A surface that mixes exposed hydrophobic side chains with charged ones poses a double problem: a binder must cover the greasy parts while supplying partners for the polar groups it cuts off from water. Such a site lies on our target, an HPr(Ser) kinase/phosphorylase N-terminal domain-containing protein from a Clostridiales bacterium, and the binder is a nanobody. All structures here are models, and every verdict on binding is a prediction from them, not a measurement.

Target sequence: MTVNKAINSLSLEIINLTDGDRNIDGGYTGDLLSWVMGKAFYGDAWITIMSNVNILAVSSLLDFSCIILAENVEISDELKAMAAQKGINLLRSEKSSYTLCTELGKLL

Starting nanobody: QVQLQESGGGLVQAGGSLRLSCAASGSSIELNRLGWYRQAPGKEREFVAAIYGGGGTLYADSVKGRFTISRDNAKNTVYLQMNSLKPEDTAVYYCAVFQRGIPPSEYWGQGTQVTVSS

This is the structural model for those sequences.
């Protein structure tokens, strides 16, 4: 399962796409950075409603396959620019975190 | 299954240094988050240091500047260089590998004792 396949299957909005061929090795959902840093795994797709720039630092640390922002949360110009600068696949959906986890889980 | 074996512990005087090693066998640790934790008698196991698959590191405040975590992927080994040791650093030190699909109880090595005398 690649980021490109997940985008198509889940109808995800592309905020920044640096590497659509990146493999999705698993999924993680969580809205507390310290918990994510201790529990998530390399190559996870990270489903979250947090849209501050710190999520990009955490993604770089764990080397996530992508970040999927749930519930159409607002995205600043700064976040989008930094995602591009750091080479992070950043995606958005209007769906809830639960729905995204359920649908992504069927693909993995 | 990954199996972990710590070594390099011992008795050292305050101000001294030790280098801990954790050899992994059974599978590669290259992409995994690796960590060192410690447990003193009567206390909970506490975080010391971590190294992530991309090379980023994280340290507990109590050891920052004194301890360095590193790894050698070719040797499937993680290290903890401990400098400027204090009596408060006395503990059993455990290495951990955080792998997808492994129960958390199986992340840990057997531990190596570090004792720092004044």
């Amino acid at each position: 399962m690649t980021v490109n396949k997940a985008i198509n299957s889940l109808s995800l909005e592309i905020i920044n796409l640096t590497d659509g061929d990146r493999n999705i090795d698993g999924g993680y959902t969580g809205d507390l950075l310290s918990w994510v840093m201790g529990k998530a795994f390399y190559g996870d797709a990270w489903i979250t409603i947090m849209s501050n720039v710190n999520i990009l630092a955490v993604s770089s640390l764990l080397d996530f396959s992508c970040i999927i922002l749930a519930e159409n949360v607002e995205i600043s110009d700064e976040l989008k620019a930094m995602a591009a600068q750091k080479g992070i696949n950043l995606l958005r959906s209007e769906k809830s975190s639960y729905t995204l986890c359920t649908e992504l889980g069927k693909l993995l | 299954q990954v199996q972990l074996q710590e070594s390099g512990g011992g008795l050292v005087q305050a101000g001294g240094s030790l280098r801990l090693s954790c050899a992994a066998s059974g599978s590669s640790i290259e992409l995994n988050r690796l960590g060192w934790y410690r447990q003193a008698p009567g206390k909970e196991r506490e975080f010391v240091a971590a190294i992530y698959g991309g090379g980023g590191t994280l340290y507990a405040d109590s050891v920052k500047g004194r301890f360095t975590i590193s790894r050698d992927n070719a040797k499937n080994t993680v290290y903890l260089q401990m400098n400027s040791l204090k009596p408060e650093d006395t503990a059993v030190y455990y290495c951990a590998v955080f792998q997808r699909g492994i129960p958390p109880s199986e992340y840990w090595g057997q531990g190596t004792q570090v004792t720092v005398s004044s």

Numbering runs sequentially along each chain, without an antibody scheme. The target presents M37, G38, K39, L61 and L62 on helices, and D25, F41, Y42, D44 and D63 on loops. Replacements are always in the nanobody, and each step is made on, and compared with, the best design so far.

## Step 1: positions 52 and 98

We begin with Y52→R + F98→L. In CDR2, Y52 hydrogen-bonds to the target's M37 backbone and packs against L61 and L62, while F98 in CDR3 grazes F41. The predicted loss is large, and no reliable complex emerges. A charged arginine probably suits the leucine patch poorly, though the smaller residue at 98 may also contribute.

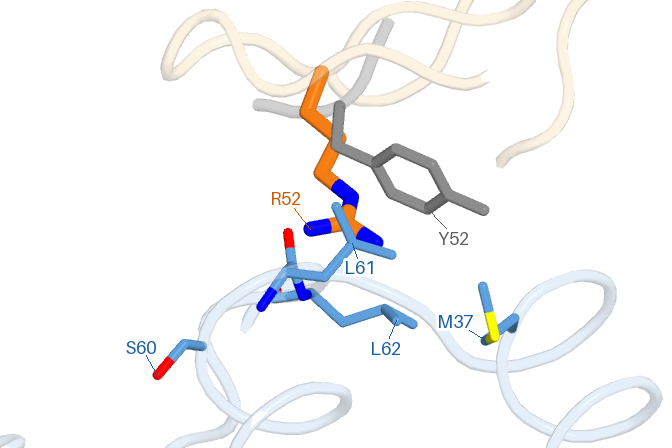
Y52→R overlaid on the earlier pose near M37, L61 and L62, with the old side chain gray, the new one orange and target residues blue. These views use one predicted model apiece and draw its polar contacts as dashes; the discussion ignores those that don't recur across predictions.

## Step 2: positions 54 and 98

Next is G54→L + F98→W. G54 in CDR2 has no lasting target contact, and F98 only brushes F41.

The pair is predicted to strengthen binding and is carried forward. L54 rests against the target's D63, while W98 packs on K39 and F41 and hydrogen-bonds to the K39 backbone. The binder's P104 now reaches F41, although its R33 loses a bond to the A40 backbone. Tryptophan offers a broader ring and an NH donor, a plausible benefit that cannot be separated from the leucine's.

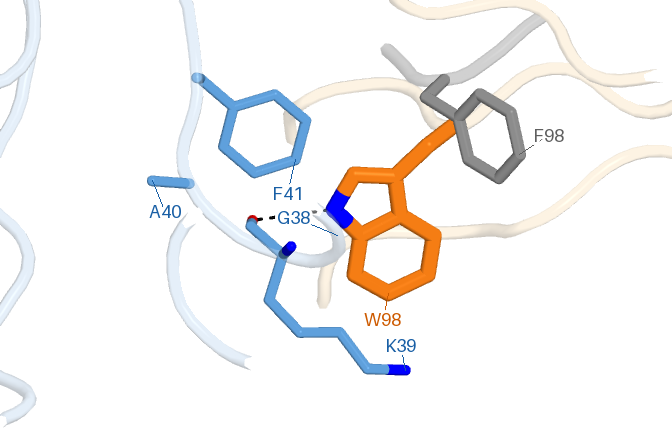
F98→W beside the target's K39 and F41.

## Step 3: positions 33 and 100

R33→V + R100→Y exchanges two arginines. R33 in CDR1 lies against the target's G38. R100 in CDR3 packs on D25 and F41, hydrogen-bonds to the D25 and Y42 backbones, and forms a salt bridge with D44.

This variant scores far below the best design so far, with no dependable pose. Tyrosine cannot supply the charge that pairs with D44, one likely cost.

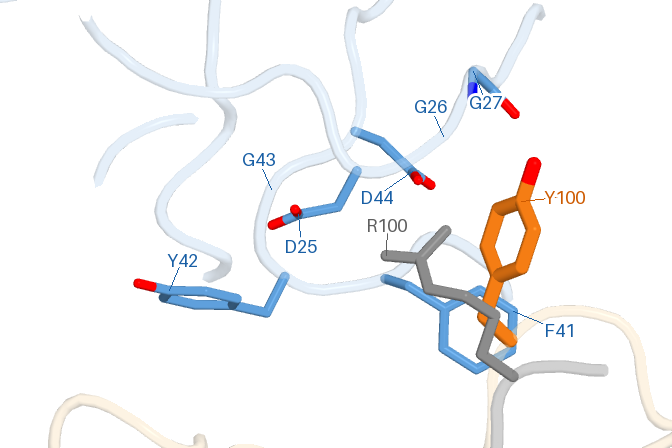
R100→Y overlaid on the earlier pose near D25, F41, Y42 and D44.

## Step 4: positions 33 and 58

R33→W + L58→F puts rings where R33 meets the target's G38 and where L58, in CDR2, meets M37. The predicted effect is strongly negative, and the binder's placement becomes uncertain. Either ring might crowd this helix, but the contacts do not settle the cause.

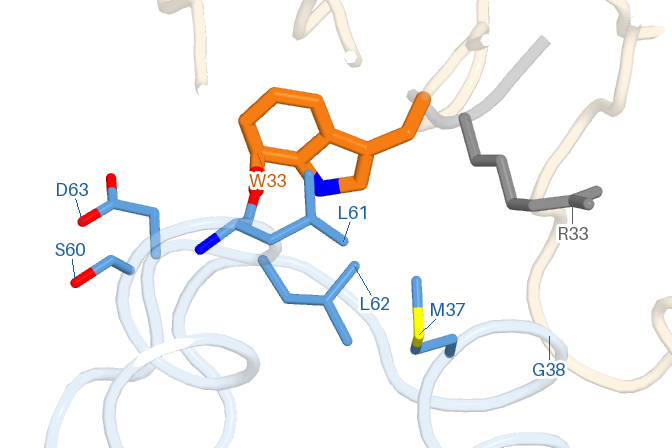
R33→W near the target's M37, G38 and L62.

## Step 5: positions 31 and 52

In L31→Q + Y52→L, the CDR1 leucine starts out against the target's Y42, and Y52 against M37, L61 and L62. Binding is predicted to weaken sharply, with no trustworthy pose. Leucine cannot make tyrosine's side-chain hydrogen bond, and glutamine is a more polar partner for Y42, so both may cost something.

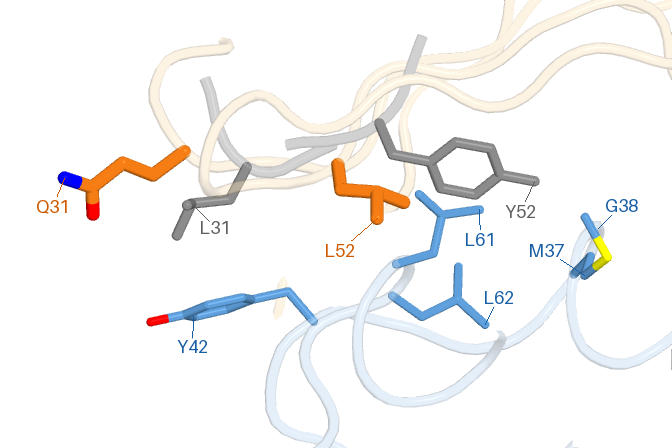
Y52→L and L31→Q with the target's M37, Y42, L61 and L62.

## Step 6: positions 98 and 100

W98→F + R100→Y alters the residue lying on the target's K39 and F41, along with the arginine paired with D44. A large predicted loss follows, and the model finds no convincing arrangement. The starting design docks with F98, so suspicion falls more on losing R100.

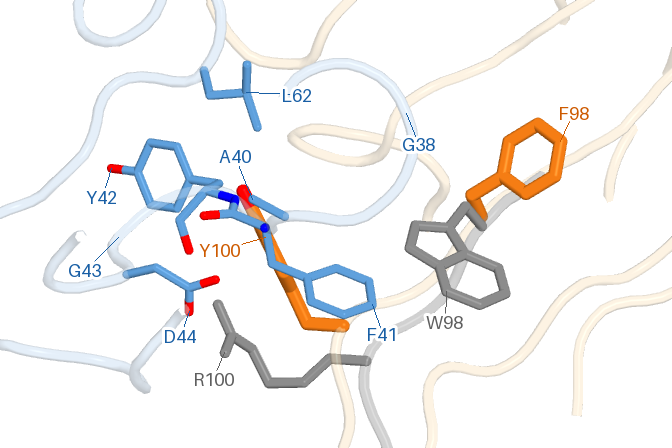
R100→Y and W98→F overlaid on the earlier pose near F41, Y42 and D44.

## Step 7: positions 33 and 104

Now consider R33→H + P104→S. R33 touches the target's G38, and P104 in CDR3 touches F41. The variant scores far lower and lacks a reliable pose. Serine gives up proline's nonpolar ring and backbone restraint, and histidine lacks arginine's reach; either could matter.

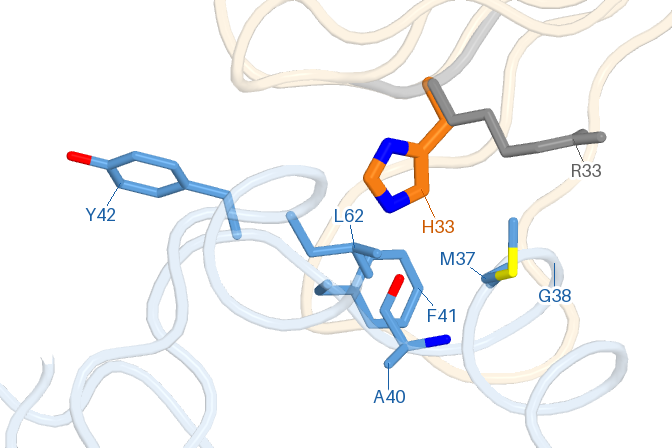
R33→H overlaid on the earlier pose near M37, G38 and A40.

## Step 8: positions 58 and 99

L58→I + Q99→M changes the leucine against the target's M37 and a CDR3 glutamine that skims F41.

The result is a predicted gain, and both replacements stay. I58 still packs on M37, M99 still only skims F41, and R100 loses its bond to the D25 backbone. These contacts do not explain the improvement.

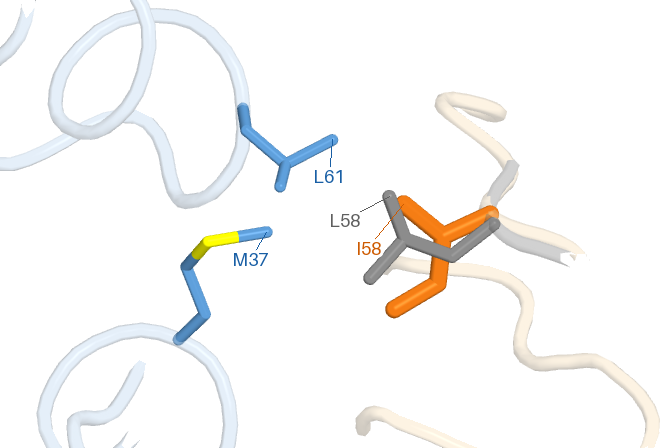
L58→I beside the target's M37 and L61.

## Step 9: positions 31 and 100

With L31→Y + R100→Y, tyrosines replace the binder's partners for Y42 and D44. The predicted effect is heavily negative, and no pose can be trusted. Removing R100's charge is again a likely reason, which leaves the merit of a ring at 31 open.

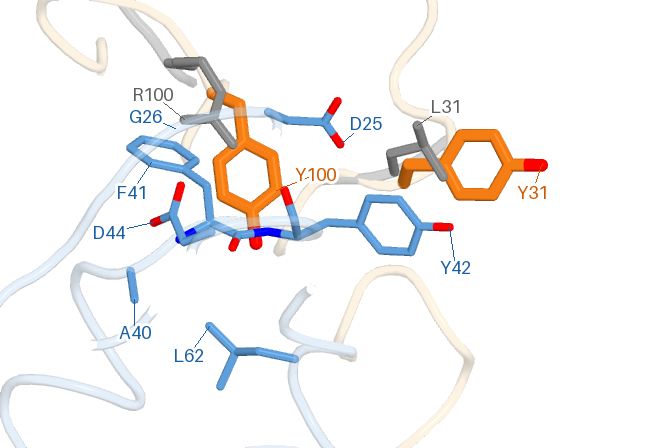
R100→Y and L31→Y overlaid on the earlier pose near F41, Y42 and D44.

## Step 10: positions 52 and 58

Y52→F + I58→H removes the hydroxyl from the tyrosine bonded to the target's M37 backbone and replaces the isoleucine packed on M37.

The pair is predicted to weaken binding greatly. F52 keeps L61 and L62 but loses both the bond and the packing with M37, while H58 still touches M37. The hydroxyl probably matters, though a polar histidine beside methionine may share the blame.

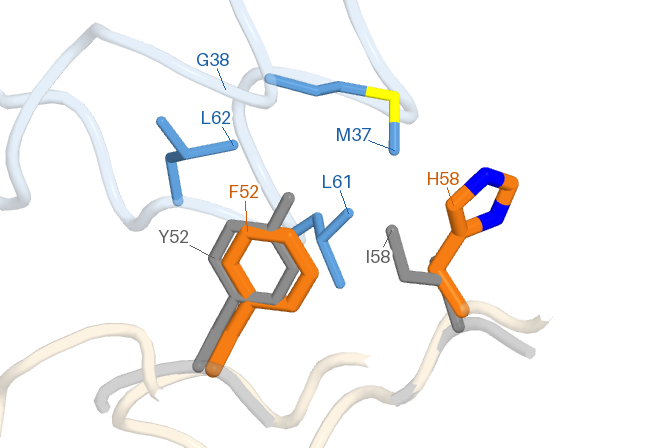
Y52→F and I58→H with the target's M37, L61 and L62.

## Step 11: positions 52 and 54

Y52→I + L54→Q acts on the tyrosine spanning the target's M37, L61 and L62, and on L54, which now lies against Y42 as well as D63. It scores far below the best design so far, without a credible complex. Isoleucine has neither ring nor hydroxyl, suggesting that hydrophobicity alone is insufficient at 52.

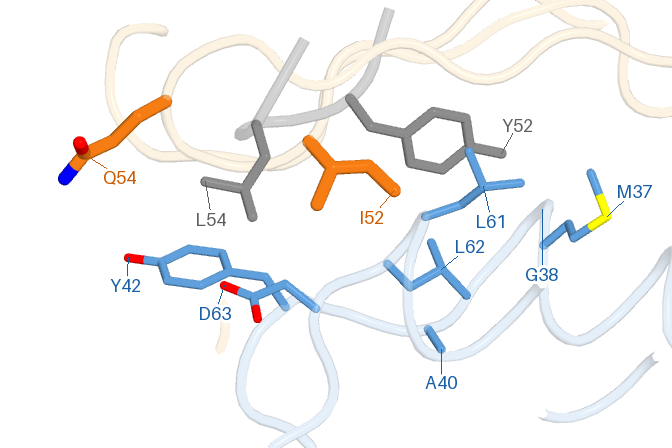
Y52→I and L54→Q near the target's M37, Y42, L61, L62 and D63.

## Step 12: positions 52 and 54 again

Y52→G + L54→W strips the side chain covering the target's L61 and L62 and enlarges the one against Y42 and D63. The predicted loss is severe, leaving the docking unresolved. Bulk at 54 apparently cannot stand in for the tyrosine.

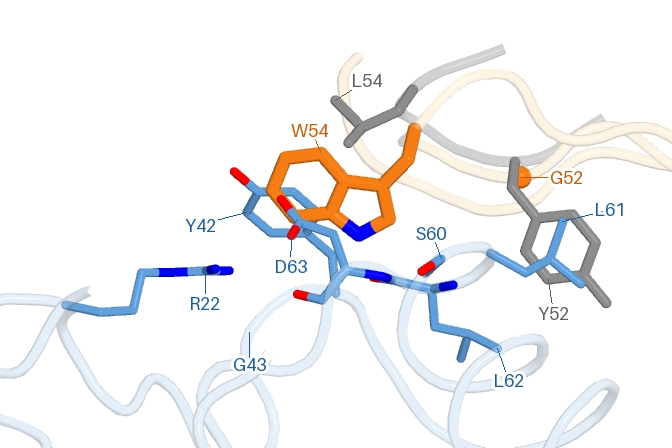
Y52→G and L54→W overlaid on the earlier pose near Y42, L61, L62 and D63.

## Step 13: positions 33 and 100

R33→E + R100→G reverses the charge beside the target's G38 and removes the side chain bridging to D44. Predicted binding falls steeply, and no reliable pose remains. Glycine cannot form the salt bridge, and an added negative charge may be unwelcome at a site bearing several aspartates.

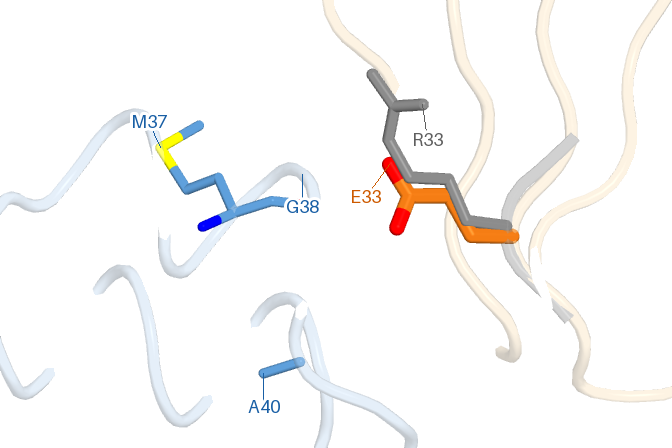
R33→E overlaid on the earlier pose near M37, G38 and A40.

## Step 14: positions 31 and 54

L31→W + L54→G changes two leucines that touch the target's Y42, with L54 also contacting D63.

This variant scores above the best design so far and takes its place. W31 packs on Y42, while G54 hardly reaches Y42 or D63. The binder's I58 gains contact with L61, and its R33 leaves G38. Perhaps the broad indole covers Y42 better while glycine gives it room. Either way, the leucine from step 2 is dispensable in this setting.

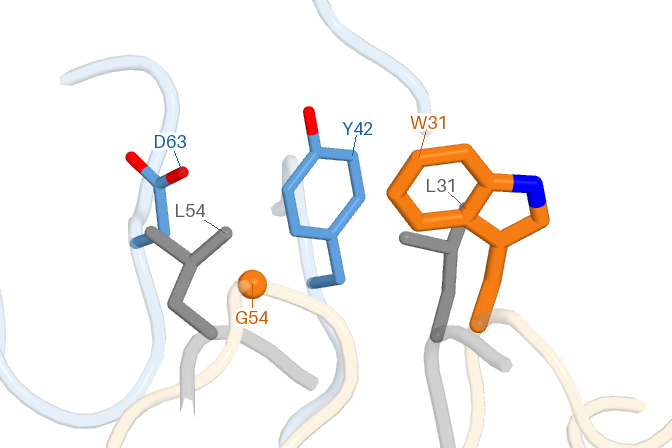
L54→G and L31→W beside the target's Y42 and D63.

## Step 15: positions 98 and 100

W98→F + R100→P replaces the residues bonded to the target's K39 and Y42 backbones, both packed on F41. The pair brings a large predicted loss and no dependable pose. Neither newcomer can donate a hydrogen bond, and proline cannot pair with D44, which plausibly accounts for it.

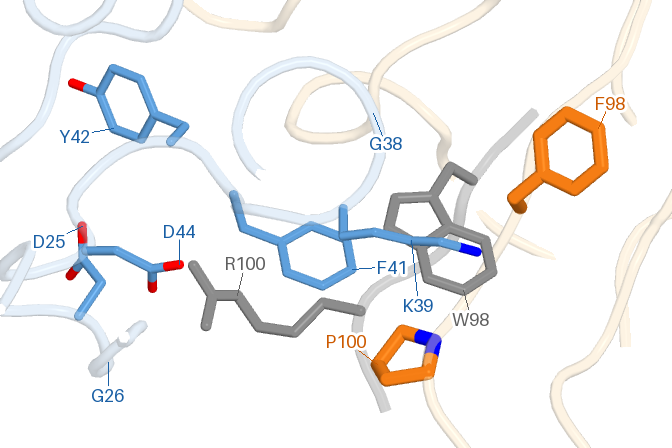
R100→P and W98→F overlaid on the earlier pose near K39, F41, Y42 and D44.

## Step 16: positions 57 and 100

In T57→S + R100→H, the CDR2 threonine only grazes the target's L61, whereas R100 engages F41, Y42 and D44. The predicted effect is strongly negative, with the pose in doubt. Histidine, shorter and mostly uncharged, is a likelier cause than the modest change at 57.

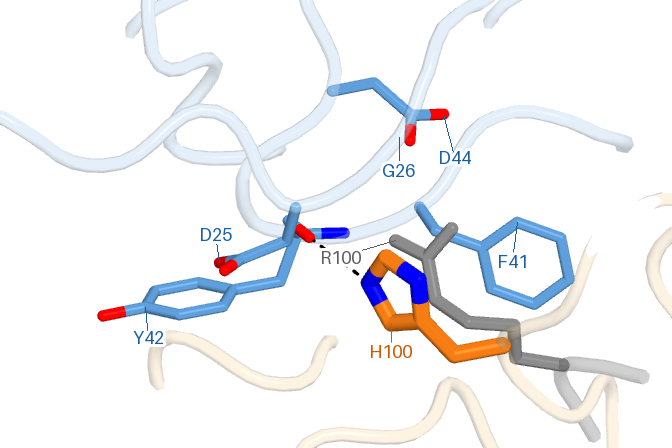
R100→H near the target's F41, Y42 and D44.

## Step 17: positions 32 and 58

N32→S + I58→L changes a CDR1 asparagine that brushes the target's F41 and the isoleucine packed on L61.

Predicted binding is essentially unchanged, so neither replacement is kept. S32 makes no lasting contact, L58 just grazes M37, and the binder's W98 gains a bond to the G38 backbone. Small losses and gains may cancel.

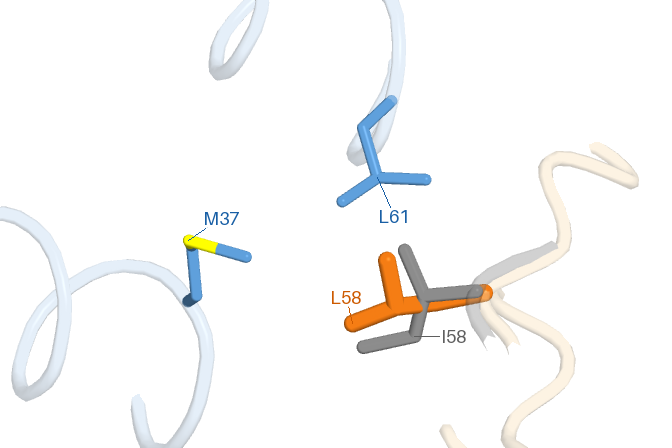
I58→L beside the target's M37 and L61.

## What this target wants

The best design overall comes from step 14 and carries L31→W + L58→I + F98→W + Q99→M. Its modelled interface is confident, and its predicted binding is far stronger than the starting design's.

Final nanobody: QVQLQESGGGLVQAGGSLRLSCAASGSSIEWNRLGWYRQAPGKEREFVAAIYGGGGTIYADSVKGRFTISRDNAKNTVYLQMNSLKPEDTAVYYCAVWMRGIPPSEYWGQGTQVTVSS

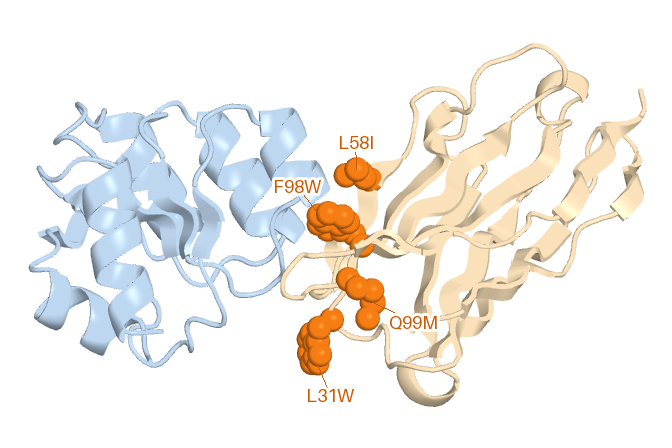
The final complex, with the target pale blue, the binder pale orange and side chains that differ from the start as orange spheres.

The predictions favor side chains that combine packing with a polar contact. Binder Y52 covers the target's M37, L61 and L62 while bonding to the M37 backbone. W98 lies on K39 and F41 while bonding to the K39 backbone. R100 packs on F41, bonds to the Y42 backbone and pairs with D44. Around these, the models favor nonpolar support: W31 on Y42, isoleucine or leucine at 58 near M37 and L61, and P104 on F41. Glycine suffices at 54.

Avoid replacing Y52 or R100, even with phenylalanine or histidine respectively, since every variant doing so scores far lower. The same caution applies to R33, although its final contacts do not show why. Because all replacements come in pairs, these preferences for single positions remain inferences.